# Nanobody variants against the bacillithiol system redox-active protein YtxJ

The target is the bacillithiol system redox-active protein YtxJ from an Acidobacteriota bacterium, possibly one domain of it.

Target sequence: MIVDLRQDHDLEDLVDRSKTDPVLIFKHSTQCPISAQAYEEFTDFAEGARGLVCGAVLVIENRRLSNAIAERFGLRHESPQALLIKDGRVVWHASHWSITSESLTEALVSYAESTHQRN

Starting nanobody, with each chain numbered sequentially as shown: QVQLQESGGGLVAAGGSLRLSCAASGNISKFVPMGWYRQAPGKERELVASIILGRIKRYADSVKGRFTISRDNAKNTVYLAMASLKPEDTAVYYCAATENLYYVLFSGGGGPYAYWGQGTQVTVSS

The predicted pose of the binder on its target:
């Protein structure tokens, strides 16, 4: 399931959730062909990783929230942009053509391997 | 719907080699994690090796350097090349696949895999 992020509290709920489980946020521009292709990659990935909490923000329609994400994480805004969040921090990000089902899969696997090393 | 059929098991002397095959029916995406598990008598089923995207490979510590997992996407087949076999490798080996990456990564590896083969016996004699 992909949560539609529209207000500040939607982002705060995902950040709070990241304290227990990783969360993936996708910044989407409906006017950008690169973003449209990356969004297809993101949705295909999310379907194969059911259980991962995912959120999407429409950066033009919700510009204030999109800017708030950049400020909160200290990360230059780009669209499309994907952010993997744990414990309120970005543990991986990618933008533009770097967002693919493969790169998203590799990011999640790498995160999982780092947590298994602490056990 | 995916059906998995293992082959290549058997009796082999210690130090020997075997190659297990897992043929999958249907079209399995490269994003579907596939793996080999084994269960020895009196023990829990354990992950031996897994492969994602045809290239991201994970191995149990007990088999690193001796076993190699690979996938031939054209044949819808996953292989486990086993070398330097030891008596403690004796087990029923199961092929497994899931369409849910999250559960494979975070639910302990032996959880809700969607598809399992019937298993193939590997017996390593001293």
């Amino acid at each position: 399931m992909i949560v539609d992020l529209r207000q500040d509290h939607d982002l705060e709920d995902l950040v709070d959730r990241s304290k227990t489980d990783p969360v993936l946020i996708f910044k989407h521009s409906t006017q950008c062909p690169i973003s449209a292709q990356a969004y297809e990659e993101f949705t295909d990935f999310a379907e194969g990783a059911r259980g991962l909490v995912c959120g999407a923000v429409l950066v033009i329609e919700n510009r204030r929230l999109s800017n708030a994400i950049a400020e909160r994480f200290g990360l230059r805004h780009e669209s499309p942009q994907a952010l993997l969040i744990k414990d309120g921090r970005v543990v991986w990000h990618a933008s533009h053509w770097s967002i693919t089902s493969e790169s998203l899969t590799e990011a999640l696997v790498s995160y999982a391997e780092s947590t298994h090393q602490r056990n | 719907q995916v059906q998995l059929q293992e082959s290549g098991g058997g009796l082999v002397a210690a130090g020997g080699s075997l190659r297990l095959s897992c043929a999958a029916s249907g079209n399995i995406s490269k994003f579907v994690p596939m793996g080999w598990y084994r269960q020895a008598p009196g023990k829990e089923r354990e992950l031996v090796a897994s492969i994602i995207l045809g290239r991201i490979k994970r191995y149990a510590d007990s088999v690193k350097g001796r076993f190699t997992i690979s996938r031939d996407n054209a044949k819808n087949t996953v292989y486990l090349a086993m070398a330097s076999l030891k008596p403690e490798d004796t087990a029923v080996y199961y092929c497994a696949a899931t369409e849910n990456l999250y559960y494979v990564l975070f639910s302990g590896g032996g959880g809700p895999y969607a598809y399992w083969g019937q298993g193939t016996q590997v017996t390593v004699s001293s």

Every structure here is computed, and every effect on binding comes from a structure prediction model's scoring of the interface, not from a measurement.

## I56V

The mutation I56V, in CDR2, is predicted to leave binding about where it was in the starting design. The binder's I56 rests against V109 of the target. V56 keeps that contact and adds one with target E113, while the binder's neighbouring R55 gains a salt bridge to E113. Valine is only slightly smaller than isoleucine and just as nonpolar, which probably explains why so little changes. The starting design remains the running best.

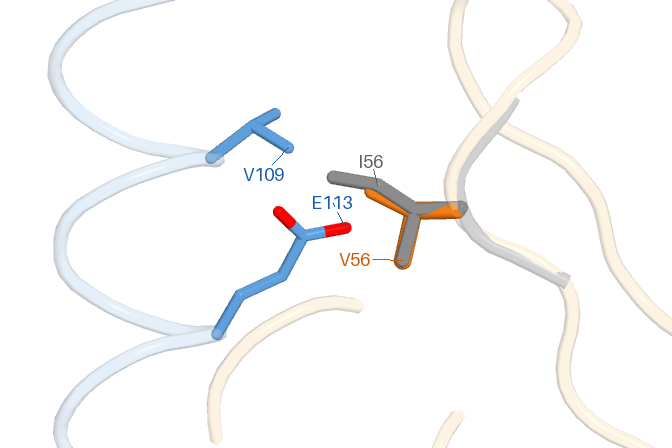
Close-up of I56V with target residues V109 and E113; the old side chain is gray, the new one orange and the target's residues blue. Dashes in these pictures mark polar contacts in a single prediction; the description keeps to bonds found in a majority of the models.

## T98G

T98G, near the start of CDR3, makes the nanobody more likely to bind, by the model. Neither T98 nor G98 has a steady contact with the target, so the gain can't come from a direct touch. Elsewhere, the binder's F31 exchanges a contact with target E102 for one with D44, and the binder's R58 loses its hydrogen bond to target H116. These shifts don't explain the improvement. Glycine is the most flexible residue, so the loop may settle differently, but that is only an inference. T98G is carried forward in the new running best.

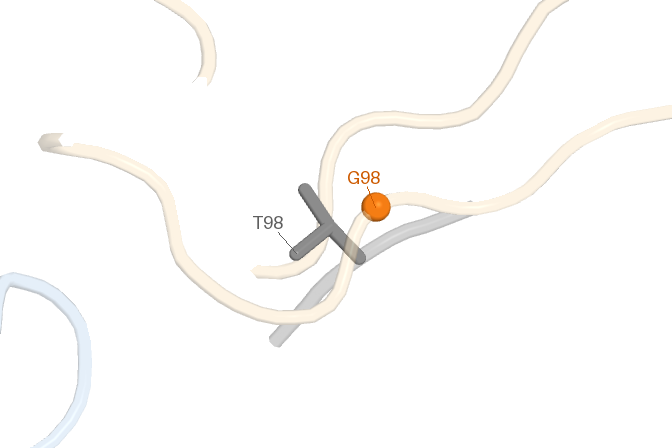
Close-up of T98G, with no target residue close enough to be drawn.

## N100Y

N100Y, in CDR3, is expected to reduce affinity greatly. In the running best, the side chain of N100 makes a hydrogen bond to the backbone of target R50 and lies against A49 and R50. With Y100 the model no longer settles on a binding arrangement it trusts, so there are no reliable new contacts to compare. Tyrosine is much larger than asparagine, and a likely reason is that it doesn't fit the space the smaller side chain occupied. The mutation is not kept.

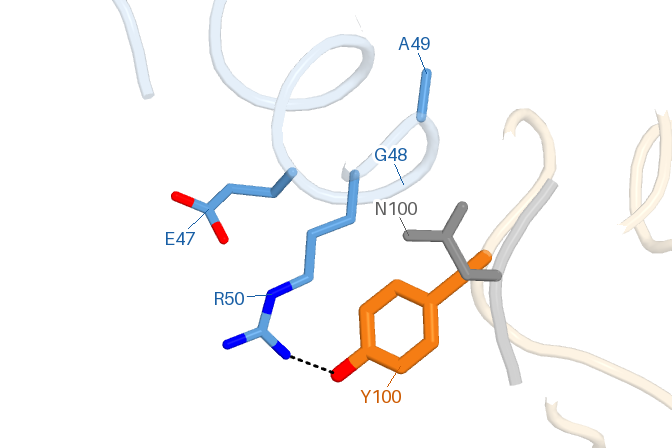
Close-up of N100Y with target residues E47, G48, A49 and R50.

## Y102L

Y102L, also in CDR3, is predicted to weaken binding. Y102 sits against A49, G51 and L52 of the target; L102 still reaches G51 and L52 but loses A49. Around it, the binder's F106 gives up its contact with target L108, though its backbone gains a hydrogen bond to H116. Leucine is nonpolar but lacks tyrosine's broad aromatic ring, so it probably covers this stretch of the target less well. The running best is unchanged.

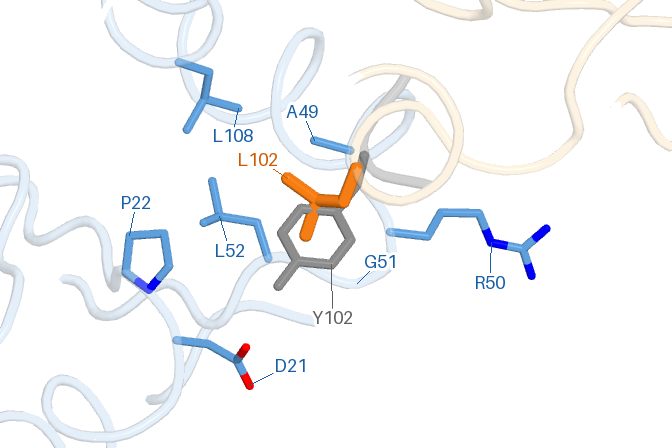
Close-up of Y102L with target residues D21, P22, A49, R50, G51, L52 and L108.

## N100I

N100I is much less likely to bind than the running best, by the model. The residue it replaces holds the backbone of target R50 through a side-chain hydrogen bond and also contacts A49 and R50. I100 leaves the model without a dependable pose. Isoleucine's side chain is purely hydrocarbon and can't form any hydrogen bond, which is the likeliest reason for the loss. N100 stays.

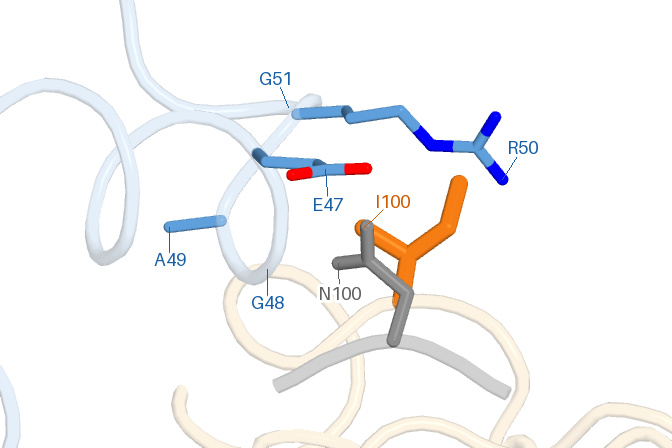
Close-up of N100I with target residues E47, G48, A49, R50 and G51.

## Y102E

With Y102E, predicted binding falls steeply. Y102 lies against target residues A49, G51 and L52, a largely nonpolar surface. Once glutamate takes its place, no trustworthy arrangement of the two proteins emerges, and the contacts can't be followed further. A negative charge is poorly suited to a nonpolar surface, and that mismatch plausibly accounts for the result. The mutation is dropped.

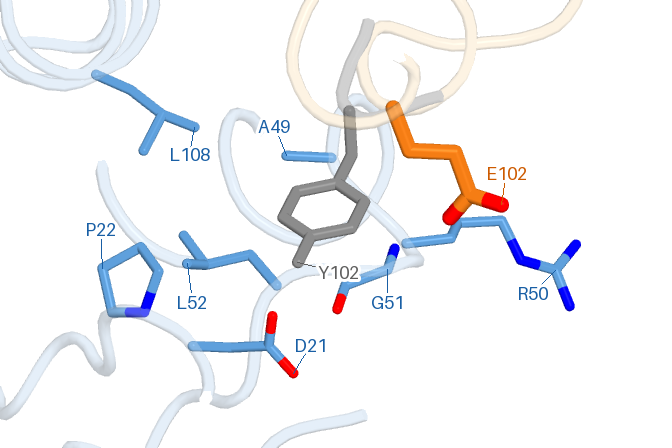
Close-up of Y102E with target residues D21, P22, A49, R50, G51, L52 and L108.

## N100A

N100A is expected to reduce affinity, though less severely than tyrosine or isoleucine at this position. The hydrogen bond from the N100 side chain to the backbone of target R50 disappears, as do the contacts with A49 and R50. A100 only brushes target G48, while the binder's Y103 picks up a contact with R50. Alanine is small enough to avoid a clash but has no polar group to replace the lost bond, which fits a milder penalty. The running best keeps N100.

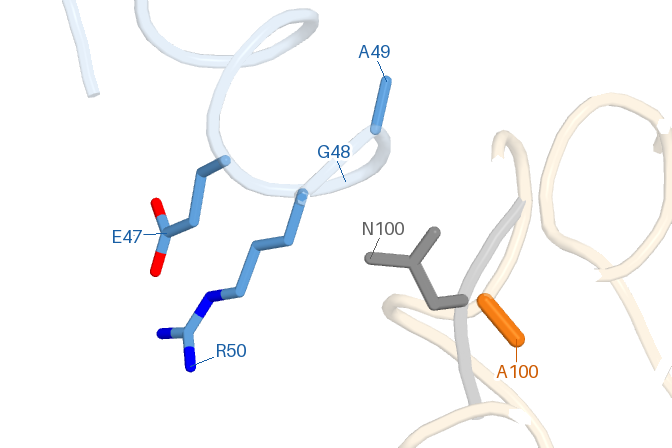
Close-up of N100A with target residues E47, G48, A49 and R50.

## G111D

G111D is predicted to strengthen binding. This residue is the last of four consecutive glycines in CDR3, and it has no steady contact with the target either as glycine or as aspartate. The one recorded gain is elsewhere: the binder's I56, in CDR2, now rests against target E106. That contact doesn't show how the new aspartate helps. Aspartate is less flexible than glycine, so an effect on the loop itself is possible but unproven. G111D joins T98G in the new running best.

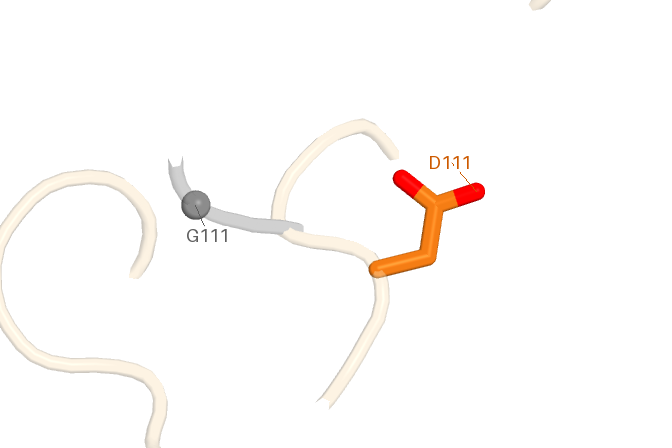
Close-up of G111D, with no target residue close enough to be drawn.

## Y102R

Y102R makes binding far less likely, by the model. The tyrosine's contacts with target A49, G51 and L52 are the ones at stake, and with R102 the model finds no pose it can stand behind. Arginine is long and positively charged, while glutamate, which also failed here, is negative. The likelier problem is therefore charge of either sign beside a mostly nonpolar surface. The running best is unchanged.

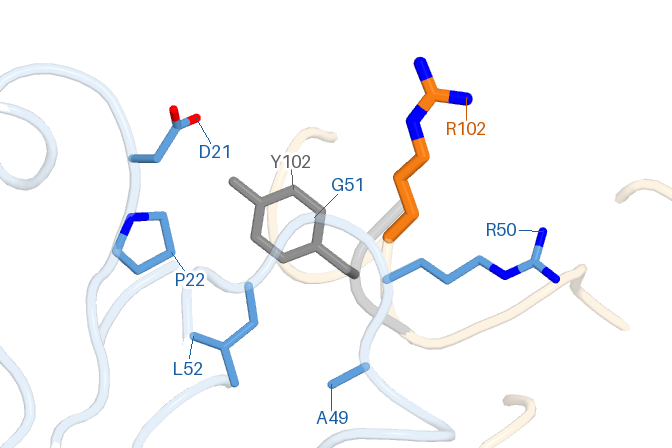
Close-up of Y102R with target residues D21, P22, A49, R50, G51 and L52.

## L105M

L105M, further along CDR3, is expected to cost a great deal of affinity. L105 touches L108, V109 and A112, all nonpolar residues on a helix of the target. M105 keeps V109 and A112 but loses L108, which the binder's L101 now contacts instead. Methionine is also nonpolar, so polarity isn't the issue; its longer, more flexible side chain may simply fill the space less well. L105 is retained.

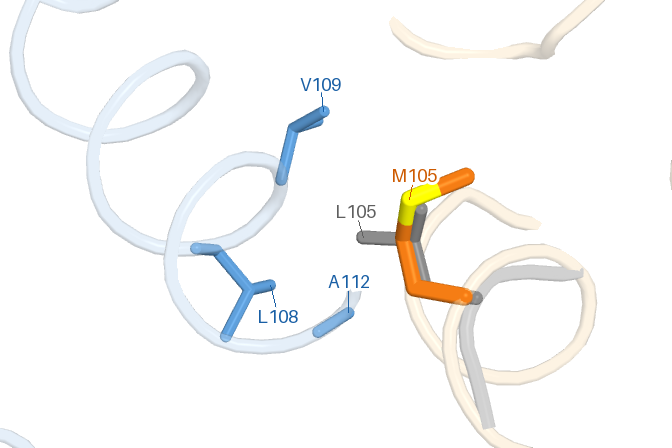
Close-up of L105M with target residues L108, V109 and A112.

## R55V

R55V, in CDR2, is predicted to enhance affinity. In the running best, R55 forms a salt bridge with target E102 and lies against it. V55 keeps the contact but, having no charge, can't keep the salt bridge. Judged by contacts alone, this should be a loss, so they don't explain the gain. One possible reason is that a small nonpolar side chain gives up less than a charged one when it leaves water for an interface. R55V is carried forward, and the running best now holds T98G/G111D/R55V.

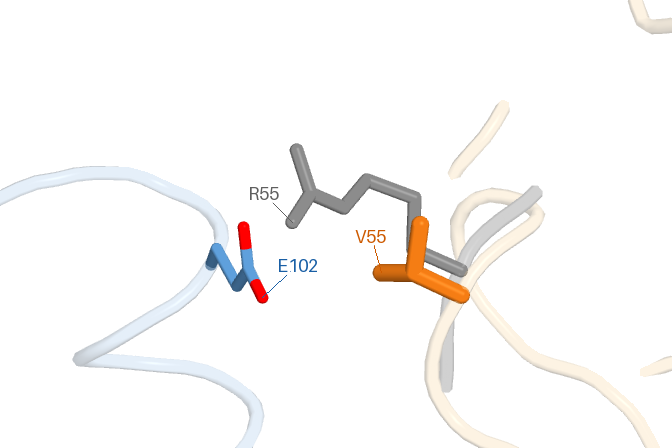
Close-up of R55V with target residue E102.

## L105I

The outlook for L105I is much poorer than for the running best, by the model. Yet I105 touches the same three target residues as L105 did: L108, V109 and A112. The contacts therefore don't explain the drop. Leucine and isoleucine are equally greasy and equal in size but branch at different points, so the interface may be sensitive to side-chain shape here. The mutation is not kept.

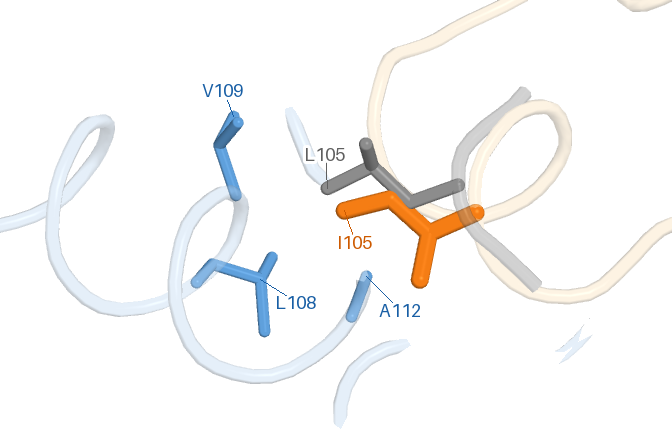
Close-up of L105I with target residues L108, V109 and A112.

## A114D

A114D, close to the end of CDR3, makes no real difference to predicted binding. Neither A114 nor D114 has a steady contact with the target. The only recorded change is that the binder's N100 now also lies against target R50, in addition to its hydrogen bond there. A side chain that doesn't meet the target would be expected to matter little, and that fits this result. The running best stays as it was.

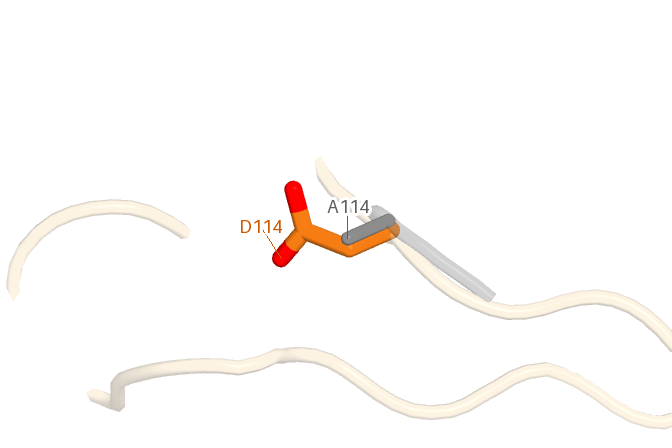
Close-up of A114D, with no target residue close enough to be drawn.

## Y102L, on the current running best

Tried again now that G111D and R55V are in place, Y102L is predicted to weaken binding severely, a larger drop than before. As before, L102 holds on to target G51 and L52 but lets go of A49. This time the binder's L101 also loses A49, and F106 again loses L108. The missing aromatic ring remains the simplest explanation, with neighbouring contacts loosening alongside it. Y102 is kept.

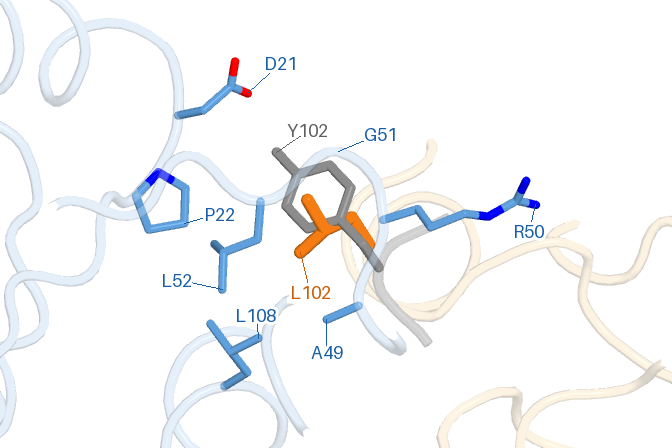
Close-up of Y102L with target residues D21, P22, A49, R50, G51, L52 and L108.

## F31P

F31P, in CDR1, is expected to reduce affinity sharply. F31 lies against D44, F45, G48 and S101 of the target, and P31 has no steady contact at all. Other binder residues gain some ground: I56 meets V109, N100 meets R50 and L101 meets T105. V55, however, loses E102. Proline is much smaller than phenylalanine and has no aromatic ring, so the new contacts probably can't make up for the surface lost. The mutation is rejected.

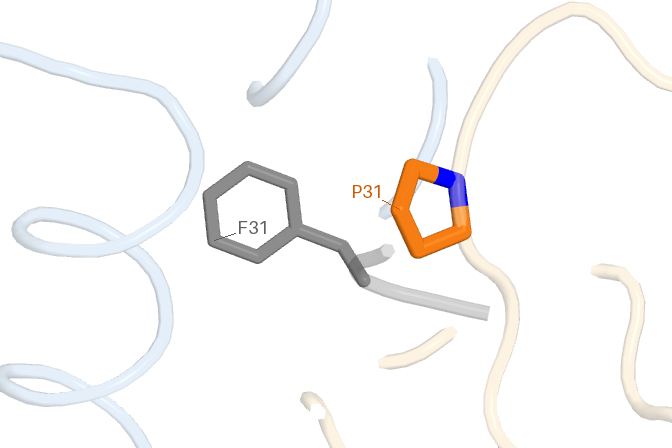
Close-up of F31P, with no target residue close enough to be drawn.

## Y102F

Y102F is less likely to bind than the running best, by the model. F102 keeps the contacts with target A49, G51 and L52 and even adds D21, so contact alone doesn't explain the loss. Phenylalanine differs from tyrosine only in lacking the hydroxyl group. That polar group therefore seems to be worth something here, although the recorded contacts don't show what it does. The tyrosine stays.

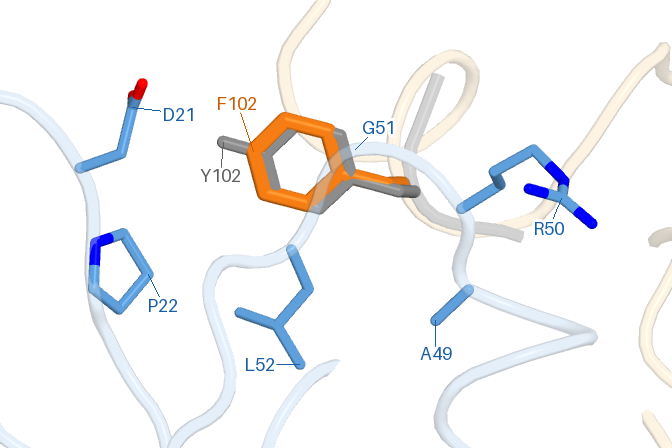
Close-up of Y102F with target residues D21, P22, A49, R50, G51 and L52.

## I52A

I52A, in CDR2, is predicted to weaken binding by a wide margin. That is striking, because I52 only grazes T105 and V109 of the target. A52 still grazes T105 but loses V109, which the binder's I56 now contacts instead. Alanine offers much less nonpolar surface than isoleucine, which may contribute, but so slight a change in contacts doesn't account for so large a drop. I52 is retained.

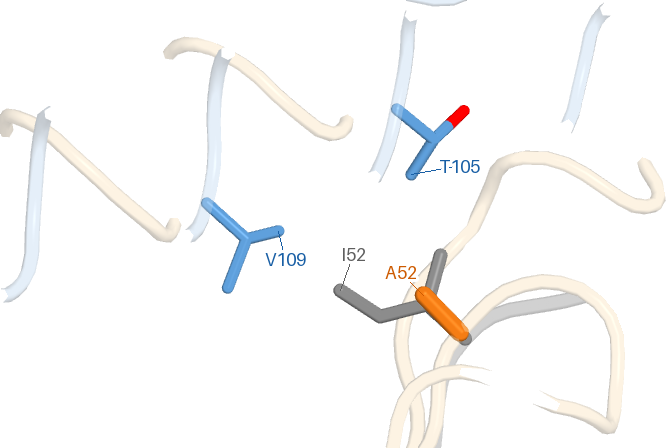
Close-up of I52A with target residues T105 and V109.

## L105F

L105F is expected to reduce affinity. F105 still rests against target V109 and A112 but no longer meets L108. Nearby, the binder's L101 gains T105 and L108, and Y103 gains R50. Those additions don't rescue the variant. Phenylalanine is nonpolar like leucine but bulkier, and it may be too large for this spot. The running best is unchanged.

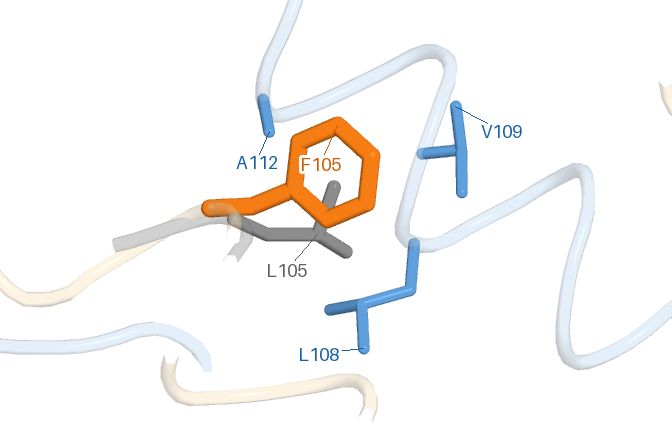
Close-up of L105F with target residues L108, V109 and A112.

## The best design: T98G/G111D/R55V

The overall best is the starting nanobody with T98G/G111D/R55V. By the model it is much more likely to bind than the starting design, though confidence in its interface is only moderate.

Final nanobody sequence: QVQLQESGGGLVAAGGSLRLSCAASGNISKFVPMGWYRQAPGKERELVASIILGVIKRYADSVKGRFTISRDNAKNTVYLAMASLKPEDTAVYYCAAGENLYYVLFSGGGDPYAYWGQGTQVTVSS

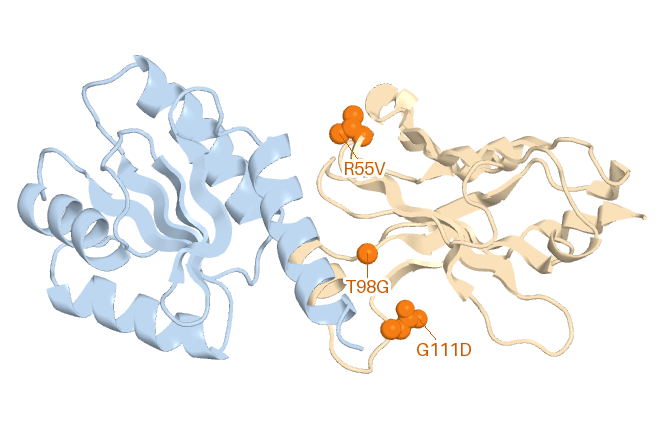
The whole final complex, with the target pale blue, the binder pale orange and the side chains that differ from the start shown as orange spheres.

## What this target wants from a binder

The predictions favor a nanobody that meets the target mainly through CDR3, with support from CDR1 and CDR2.

Binder position 102 wants tyrosine, set against target A49, G51 and L52. Phenylalanine and leucine are both predicted to be weaker, and the charged glutamate and arginine are worse still, so charge is the first thing to avoid there. Position 100 wants asparagine, whose side chain bonds to the backbone of target R50. Alanine gives up that bond, and the bulkier tyrosine and isoleucine do more harm.

Position 105 wants leucine against target L108, V109 and A112. Methionine, isoleucine and phenylalanine are all nonpolar, yet all are predicted to be worse, so being greasy is not enough; shape probably matters too. Position 31 favors a large aromatic side chain over proline, and position 52 favors isoleucine over alanine, though each rests on a single substitution.

Position 55 shows that a salt bridge isn't always worth keeping: valine is predicted to do better than arginine, even beside the acidic E102. Position 56 accepts valine in place of isoleucine. The final model also pairs the binder's K30 with target D44 and its R58 with E113, but neither residue was varied, so their value is untested.

Finally, residues that never touch the target can still matter. T98G and G111D are each predicted to help without any contact of their own, while A114D changes nothing, so such positions are worth testing even when the contacts offer no guide.